Side-chain changes in a minibinder against a DUF1492 domain-containing protein

The target is a DUF1492 domain-containing protein from Clostridia.

Target sequence: MNPKAYMEEAERLRHRIFRKEHEIDCIRQSAEGIGGKGGDSPKTVSPEPHKMEIAVEKILSLEEEIEETKMELQHLMHEMRKQIQKVADADSRDLLTKRYLEFKPWKVVASELDYSVQHIYYLHNKALEKLRVHQSS

Starting binder sequence: DELTPDERFYASFDMLDELEELYRSMRREGGASDAHREAFWAIRSKYRKLFEEGLLSEDLAERVAAVESKMAQ

Computed backbone of the complex, before any changes:
Amino acid sequence: MNPKAYMEEAERLRHRIFRKEHEIDCIRQSAEGIGGKGGDSPKTVSPEPHKMEIAVEKILSLEEEIEETKMELQHLMHEMRKQIQKVADADSRDLLTKRYLEFKPWKVVASELDYSVQHIYYLHNKALEKLRVHQSS
Amino acid sequence: DELTPDERFYASFDMLDELEELYRSMRREGGASDAHREAFWAIRSKYRKLFEEGLLSEDLAERVAAVESKMAQ
């Protein structure tokens, strides 16, 4: 899998997780408003427990979907890790790991490797050439 | 002044990551502080070329909207 296609797929999966987590937040905020309102009206003994039960079931379903998506992401990352491990050059492996498995921005990668951002782009291009030689061949 | 294709590609992922971290920070604190609002404007300023060039992906637009919605609460 080429690096840009990998990044696109990895981000698609990460965004799906984010979207589902956001939906859980929205459901929880709506559930916080379900409790009986104070006021002059008598409160019933049981607020709408069926509505709360539906909200809990939805959250559990979303959490299951999140875990399934995380497993898919882990599989995708495992395949990329195997490709990176075939690269003989240790500096290239370290750069690729930070960018593609740790998802660090180039500024952070450059800082951690003690290079300028311009030099990181050069090293990245060199590392990609080494990665492509080992992919699927 | 245009971003190169490679710069756009990686900048969009970096922006997504910064927005996600901001959203999660607001979630942890139960709302948006002045520091969160300043961080959002800093992100928009940092990635201004993506906004001005109309290079917002659907995923990026959704994440921006989620952050804006959380800040409005």

Nothing here is measured in a laboratory; every structure and every outcome is a computed prediction.

1. According to the predictions, F9->D appears to compromise binding. F9, on the binder's first helix, rests against target K4, M7 and E8, whereas the mutant cannot be placed reliably. Aspartate probably covers too little of this surface and brings a negative charge near target E8. The starting binder remains the working design.

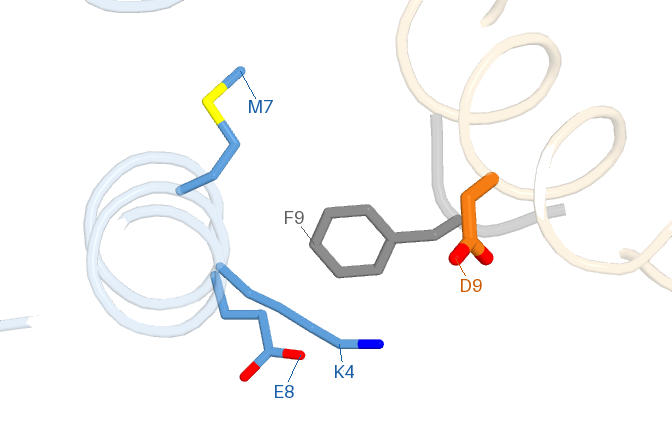
F9->D beside target K4, M7 and E8, with the old side chain in gray, the new one in orange and the target's residues in blue. Throughout, dashed lines are the polar contacts of just the one model drawn; the text goes by what most predictions agree on, which may be fewer bonds.

2. It would seem that F9->Q leaves predicted affinity lower, and the change is dropped. Again no dependable pose emerges. Since glutamine is uncharged, the likelier problem common to both replacements is the loss of the ring against target M7 and its neighbors.

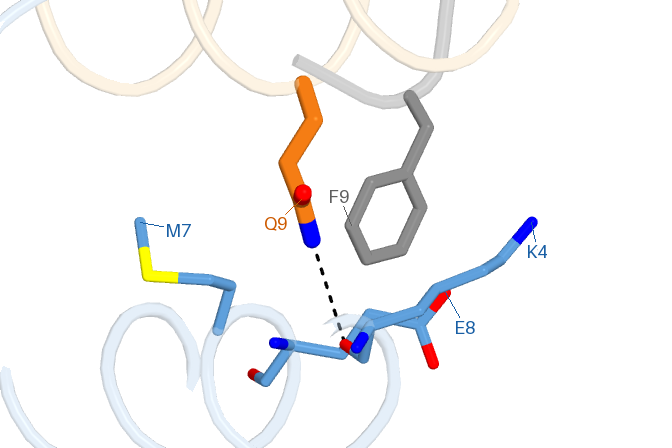
F9->Q beside target K4, M7 and E8.

3. With the working design as the baseline, Y10->Q/D14->W lowers computed affinity and is not kept. Binder Y10 lies against target R99 and W106 and hydrogen-bonds to Y100, while binder D14 forms a salt bridge with target R99 and touches P105. The mutant's placement is uncertain, and the cost could come from the lost ring, the lost charge or the added bulk.

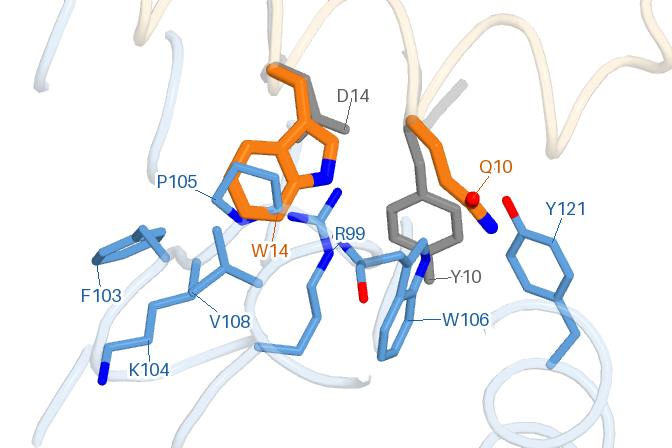
Y10->Q/D14->W laid onto the working design's pose, near target R99, P105, W106 and Y121.

4. Carrying F13->K, the binder is expected to bind about as before, and the working design keeps F13. The phenylalanine contacts target M7 and E11. Lysine might offset lost packing by attracting that glutamate, but there is no trustworthy pose to confirm this.

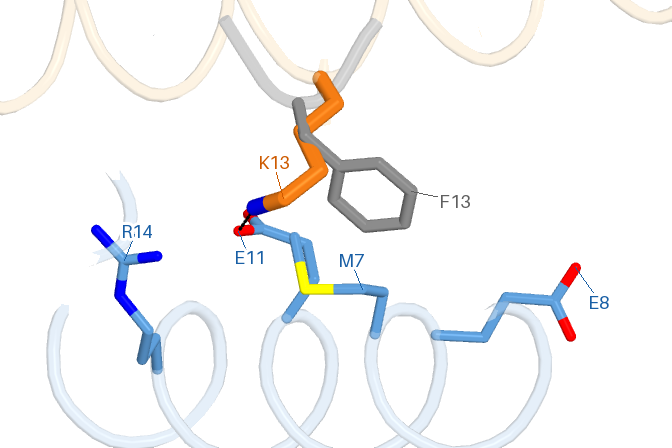
F13->K among target M7, E8, E11 and R14.

5. A66->F, applied to this binder, yields a looser predicted complex and is set aside. A66, on the binder's third helix, sits against target F18 and H22. A rigid phenyl ring may fit poorly beside those rings, although the mutant is modelled too uncertainly to show a clash.

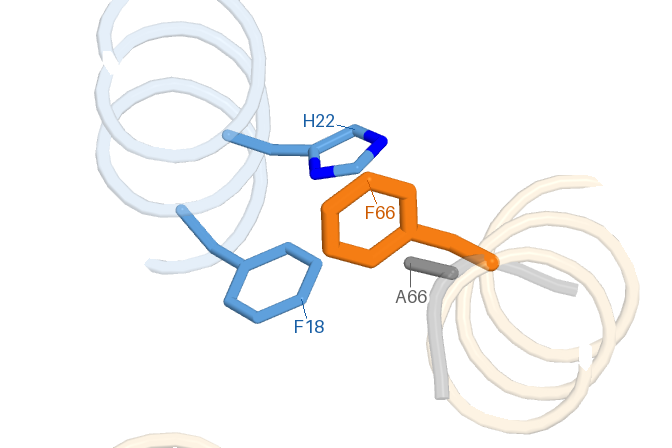
A66->F laid onto the working design's pose, beside target F18 and H22.

6. By the computed ranking, Y23->H appears to weaken binding, so the tyrosine stays. From the binder's first helix, Y23 leans on target F18 and hydrogen-bonds to target H22 and D25. The shorter histidine plausibly cannot span these partners, though its own contacts are unresolved.

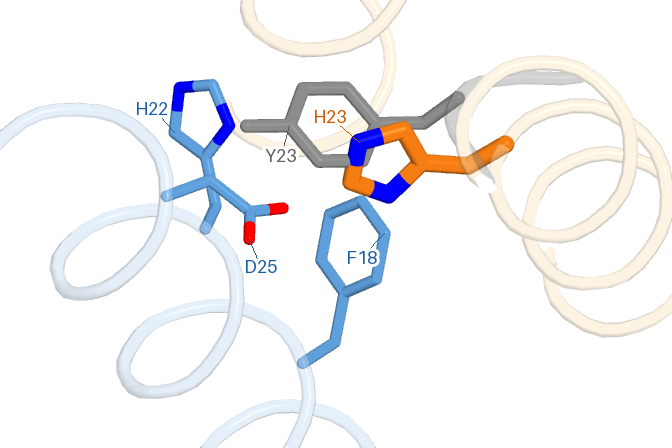
Y23->H with target F18, H22 and D25.

7. It would seem that Y10->D leaves modelled affinity lower, and it is not carried forward. The mutant has no reliable pose. A small carboxylate is unlikely to replace the tyrosine's broad contact with target R99 and W106, or its hydrogen bond to target Y100, even with an arginine nearby.

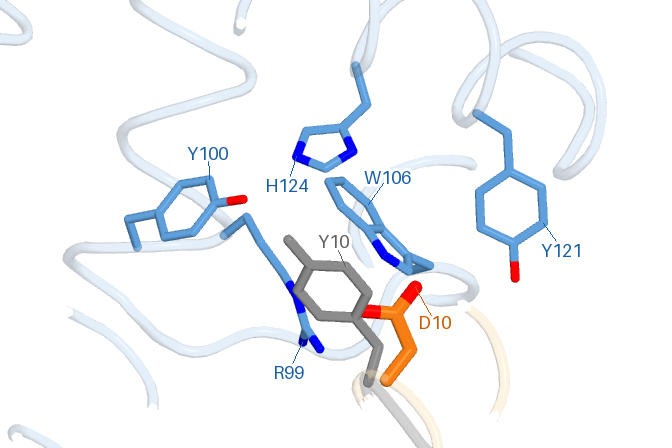
Y10->D laid onto the working design's pose, near target R99, Y100, W106, Y121 and H124.

8. Relative to the working design, A66->M raises predicted affinity greatly, and this mutant takes its place. Methionine retains the contacts with target F18 and H22 and also reaches R19, suggesting that a flexible nonpolar chain fills space that alanine leaves open and phenylalanine fits badly. Elsewhere, binder D14 trades its contact with target P105 for a hydrogen bond to Y121, and binder D17 gains a salt bridge with target R99 and contact with P105.

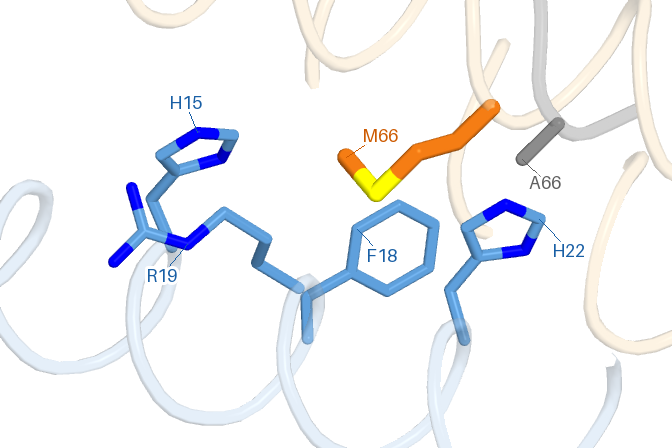
A66->M among target H15, F18, R19 and H22.

9. With Y10->Q/Y23->M, the binder is expected to bind far less readily, and the pair is rejected. In the working design, Y10 now lies against target W106, Y121 and H124, hydrogen-bonding to the last. Binder Y23 covers target F18 and H22 and hydrogen-bonds to H22 and D25. The mutant cannot be positioned with confidence. Neither replacement combines a ring with a hydroxyl, which may explain the loss, but their shares cannot be separated.

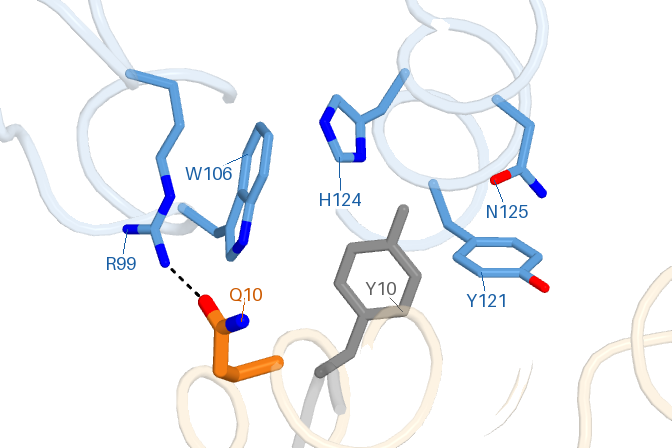
Y10->Q with target R99, W106, Y121, H124 and N125.

10. D6->E/M66->I, applied to this binder, yields a tighter predicted complex and becomes the working design. On the binder's first helix, D6 has no persistent partner at this stage, whereas the longer E6 forms a salt bridge with target K4. Binder I66 holds target F18 and H22 but no longer reaches R19. Binder Y10 regains its hydrogen bond to target Y100, and the shifts at binder D14 and D17 seen in mutant 8 reverse. Either glutamate's reach or isoleucine's compact shape could account for the gain.

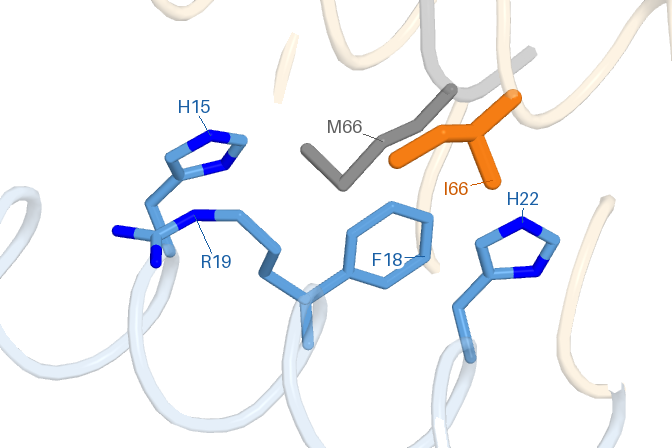
M66->I among target H15, F18, R19 and H22.

11. According to the predictions, F13->Y/L16->K appears to compromise binding severely, and neither change is kept. Binder F13 rests on target M7, E8 and E11, and binder L16, a helical turn along, also meets E11. Both changes add polarity where nonpolar packing may matter more than pairing with an acid. With no credible pose, the cause remains open.

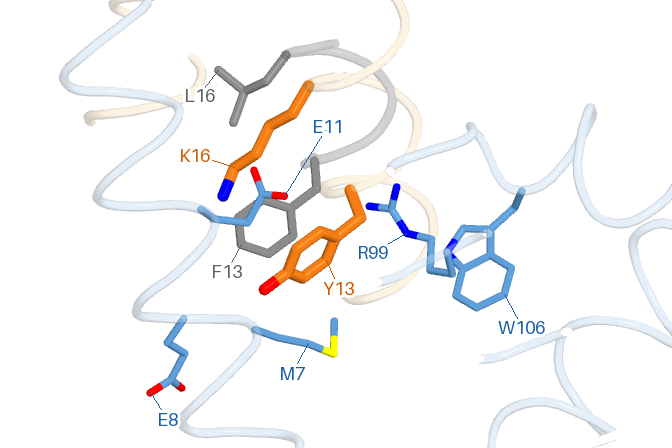
F13->Y/L16->K with target M7, E8, E11, R99 and W106.

12. It would seem that F9->D/R63->S leaves computed affinity far lower, so the working design stands. Binder D9 loses the ring's hold on target K4, M7 and E8. On the third helix, binder S63 still hydrogen-bonds to target H15 and touches F18, but lacks arginine's salt bridge with target E11. Among other shifts, binder E6 parts from target K4. F9->D is unfavorable alone in mutant 1 and probably contributes here; the serine's share is unknown.

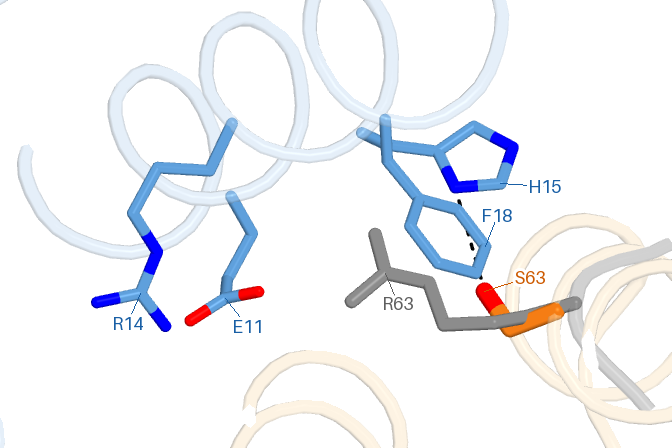
R63->S with target E11, R14, H15 and F18.

13. With the working design as the baseline, D59->L raises predicted affinity and is carried forward. On the binder's third helix, D59 touches only target H15, while leucine lies against both H15 and E11. The gain plausibly reflects broader packing and the removal of a negative charge near that glutamate. Binder I66 also reaches target R19, and binder K70 forms a salt bridge with target D25 as binder R27 stops packing against it.

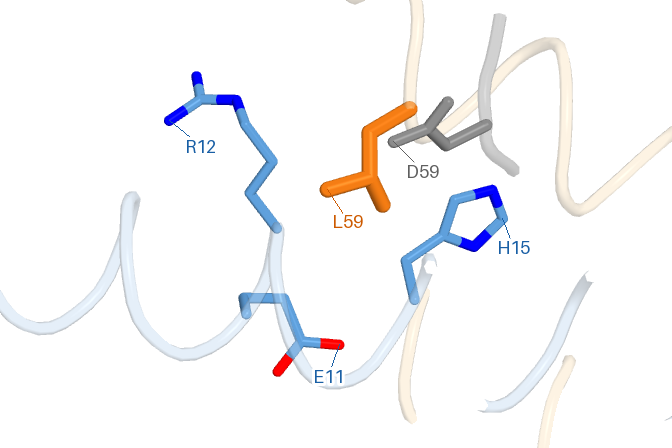
D59->L beside target E11, R12 and H15.

14. Bearing D14->Y, the binder is expected to bind much less readily, and the aspartate is retained. In the current model, binder D14 hydrogen-bonds to target Y121, whereas tyrosine only grazes target W106. The large ring seems to give up a polar contact without finding useful packing in return.

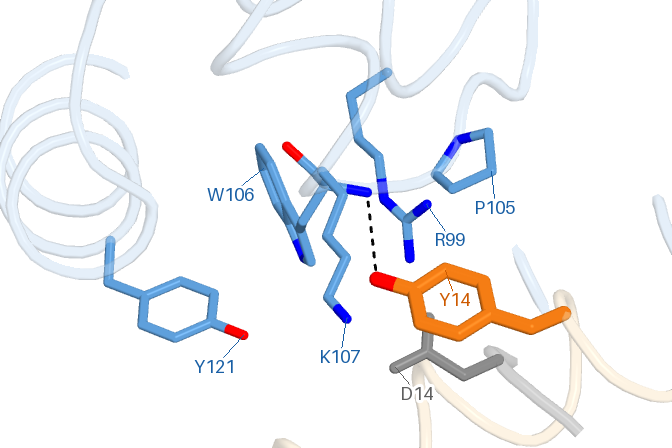
D14->Y near target R99, P105, W106, K107 and Y121.

15. L16->H, applied to this binder, yields a looser predicted complex and is discarded. Like leucine, histidine lies against target E11, and it even adds a hydrogen bond to it, so the local contacts do not explain the result. Binder R27 regains packing against target D25, but binder E20 comes close to target E21, a repulsion that may contribute.

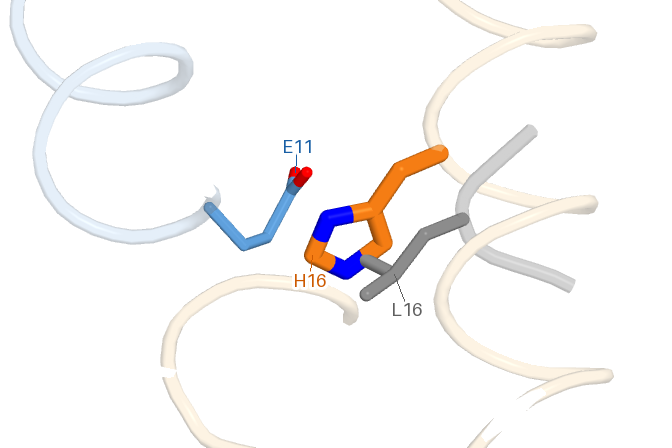
L16->H beside target E11.

16. By the computed ranking, F13->Q/I66->M appears to weaken binding sharply and is not adopted. Binder Q13 exchanges packing against target M7, E8 and E11 for a hydrogen bond to W106, and binder F9 loses target M7 as well. Binder M66 meets target F18, R19 and H22 just as isoleucine does. The contacts point toward position 13, although this mutant does not isolate it.

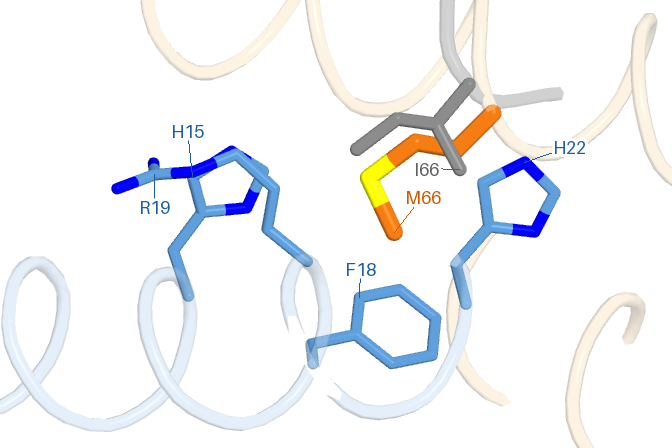
I66->M among target H15, F18, R19 and H22.

The best design overall is mutant 13, which differs from the start by D6->E/D59->L/A66->I. Its interface is modelled with confidence, and it is predicted to bind far better than the starting binder.

Final sequence: DELTPEERFYASFDMLDELEELYRSMRREGGASDAHREAFWAIRSKYRKLFEEGLLSELLAERVAIVESKMAQ

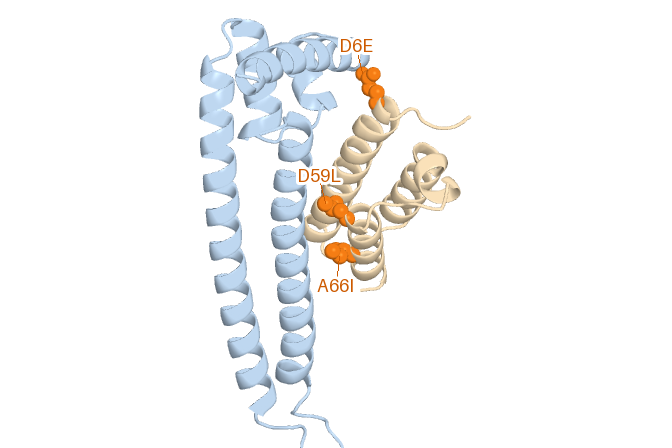
The whole final complex, with the target in pale blue, the binder in pale orange and the side chains from D6->E/D59->L/A66->I as orange spheres.

Against this target, the predictions favor aliphatic side chains at two sites on the binder's third helix. Position 66 suits isoleucine or methionine against target F18, R19 and H22, with alanine apparently too small and phenylalanine too bulky or rigid. Position 59 prefers leucine to aspartate beside target E11 and H15. Around them, binder R63 and K70 pair with target E11 and D25, respectively, though neither is tested alone.

On the first helix, the predictions favor aromatic residues: binder F9 and F13 over target M7, binder Y10 against target W106, Y121 and H124, and binder Y23 against target F18 and H22. The case for F13 is the least firm, since lysine is about neutral in the starting binder. Leucine is preferred to histidine at binder position 16, and aspartate to tyrosine at 14. Binder E6, which ends up hydrogen-bonded to target N125, is compatible, but its separate value is unknown. The changes to avoid are those that trade the rings at 9, 10 and 23 for smaller polar groups or put large rings at 14 or 66.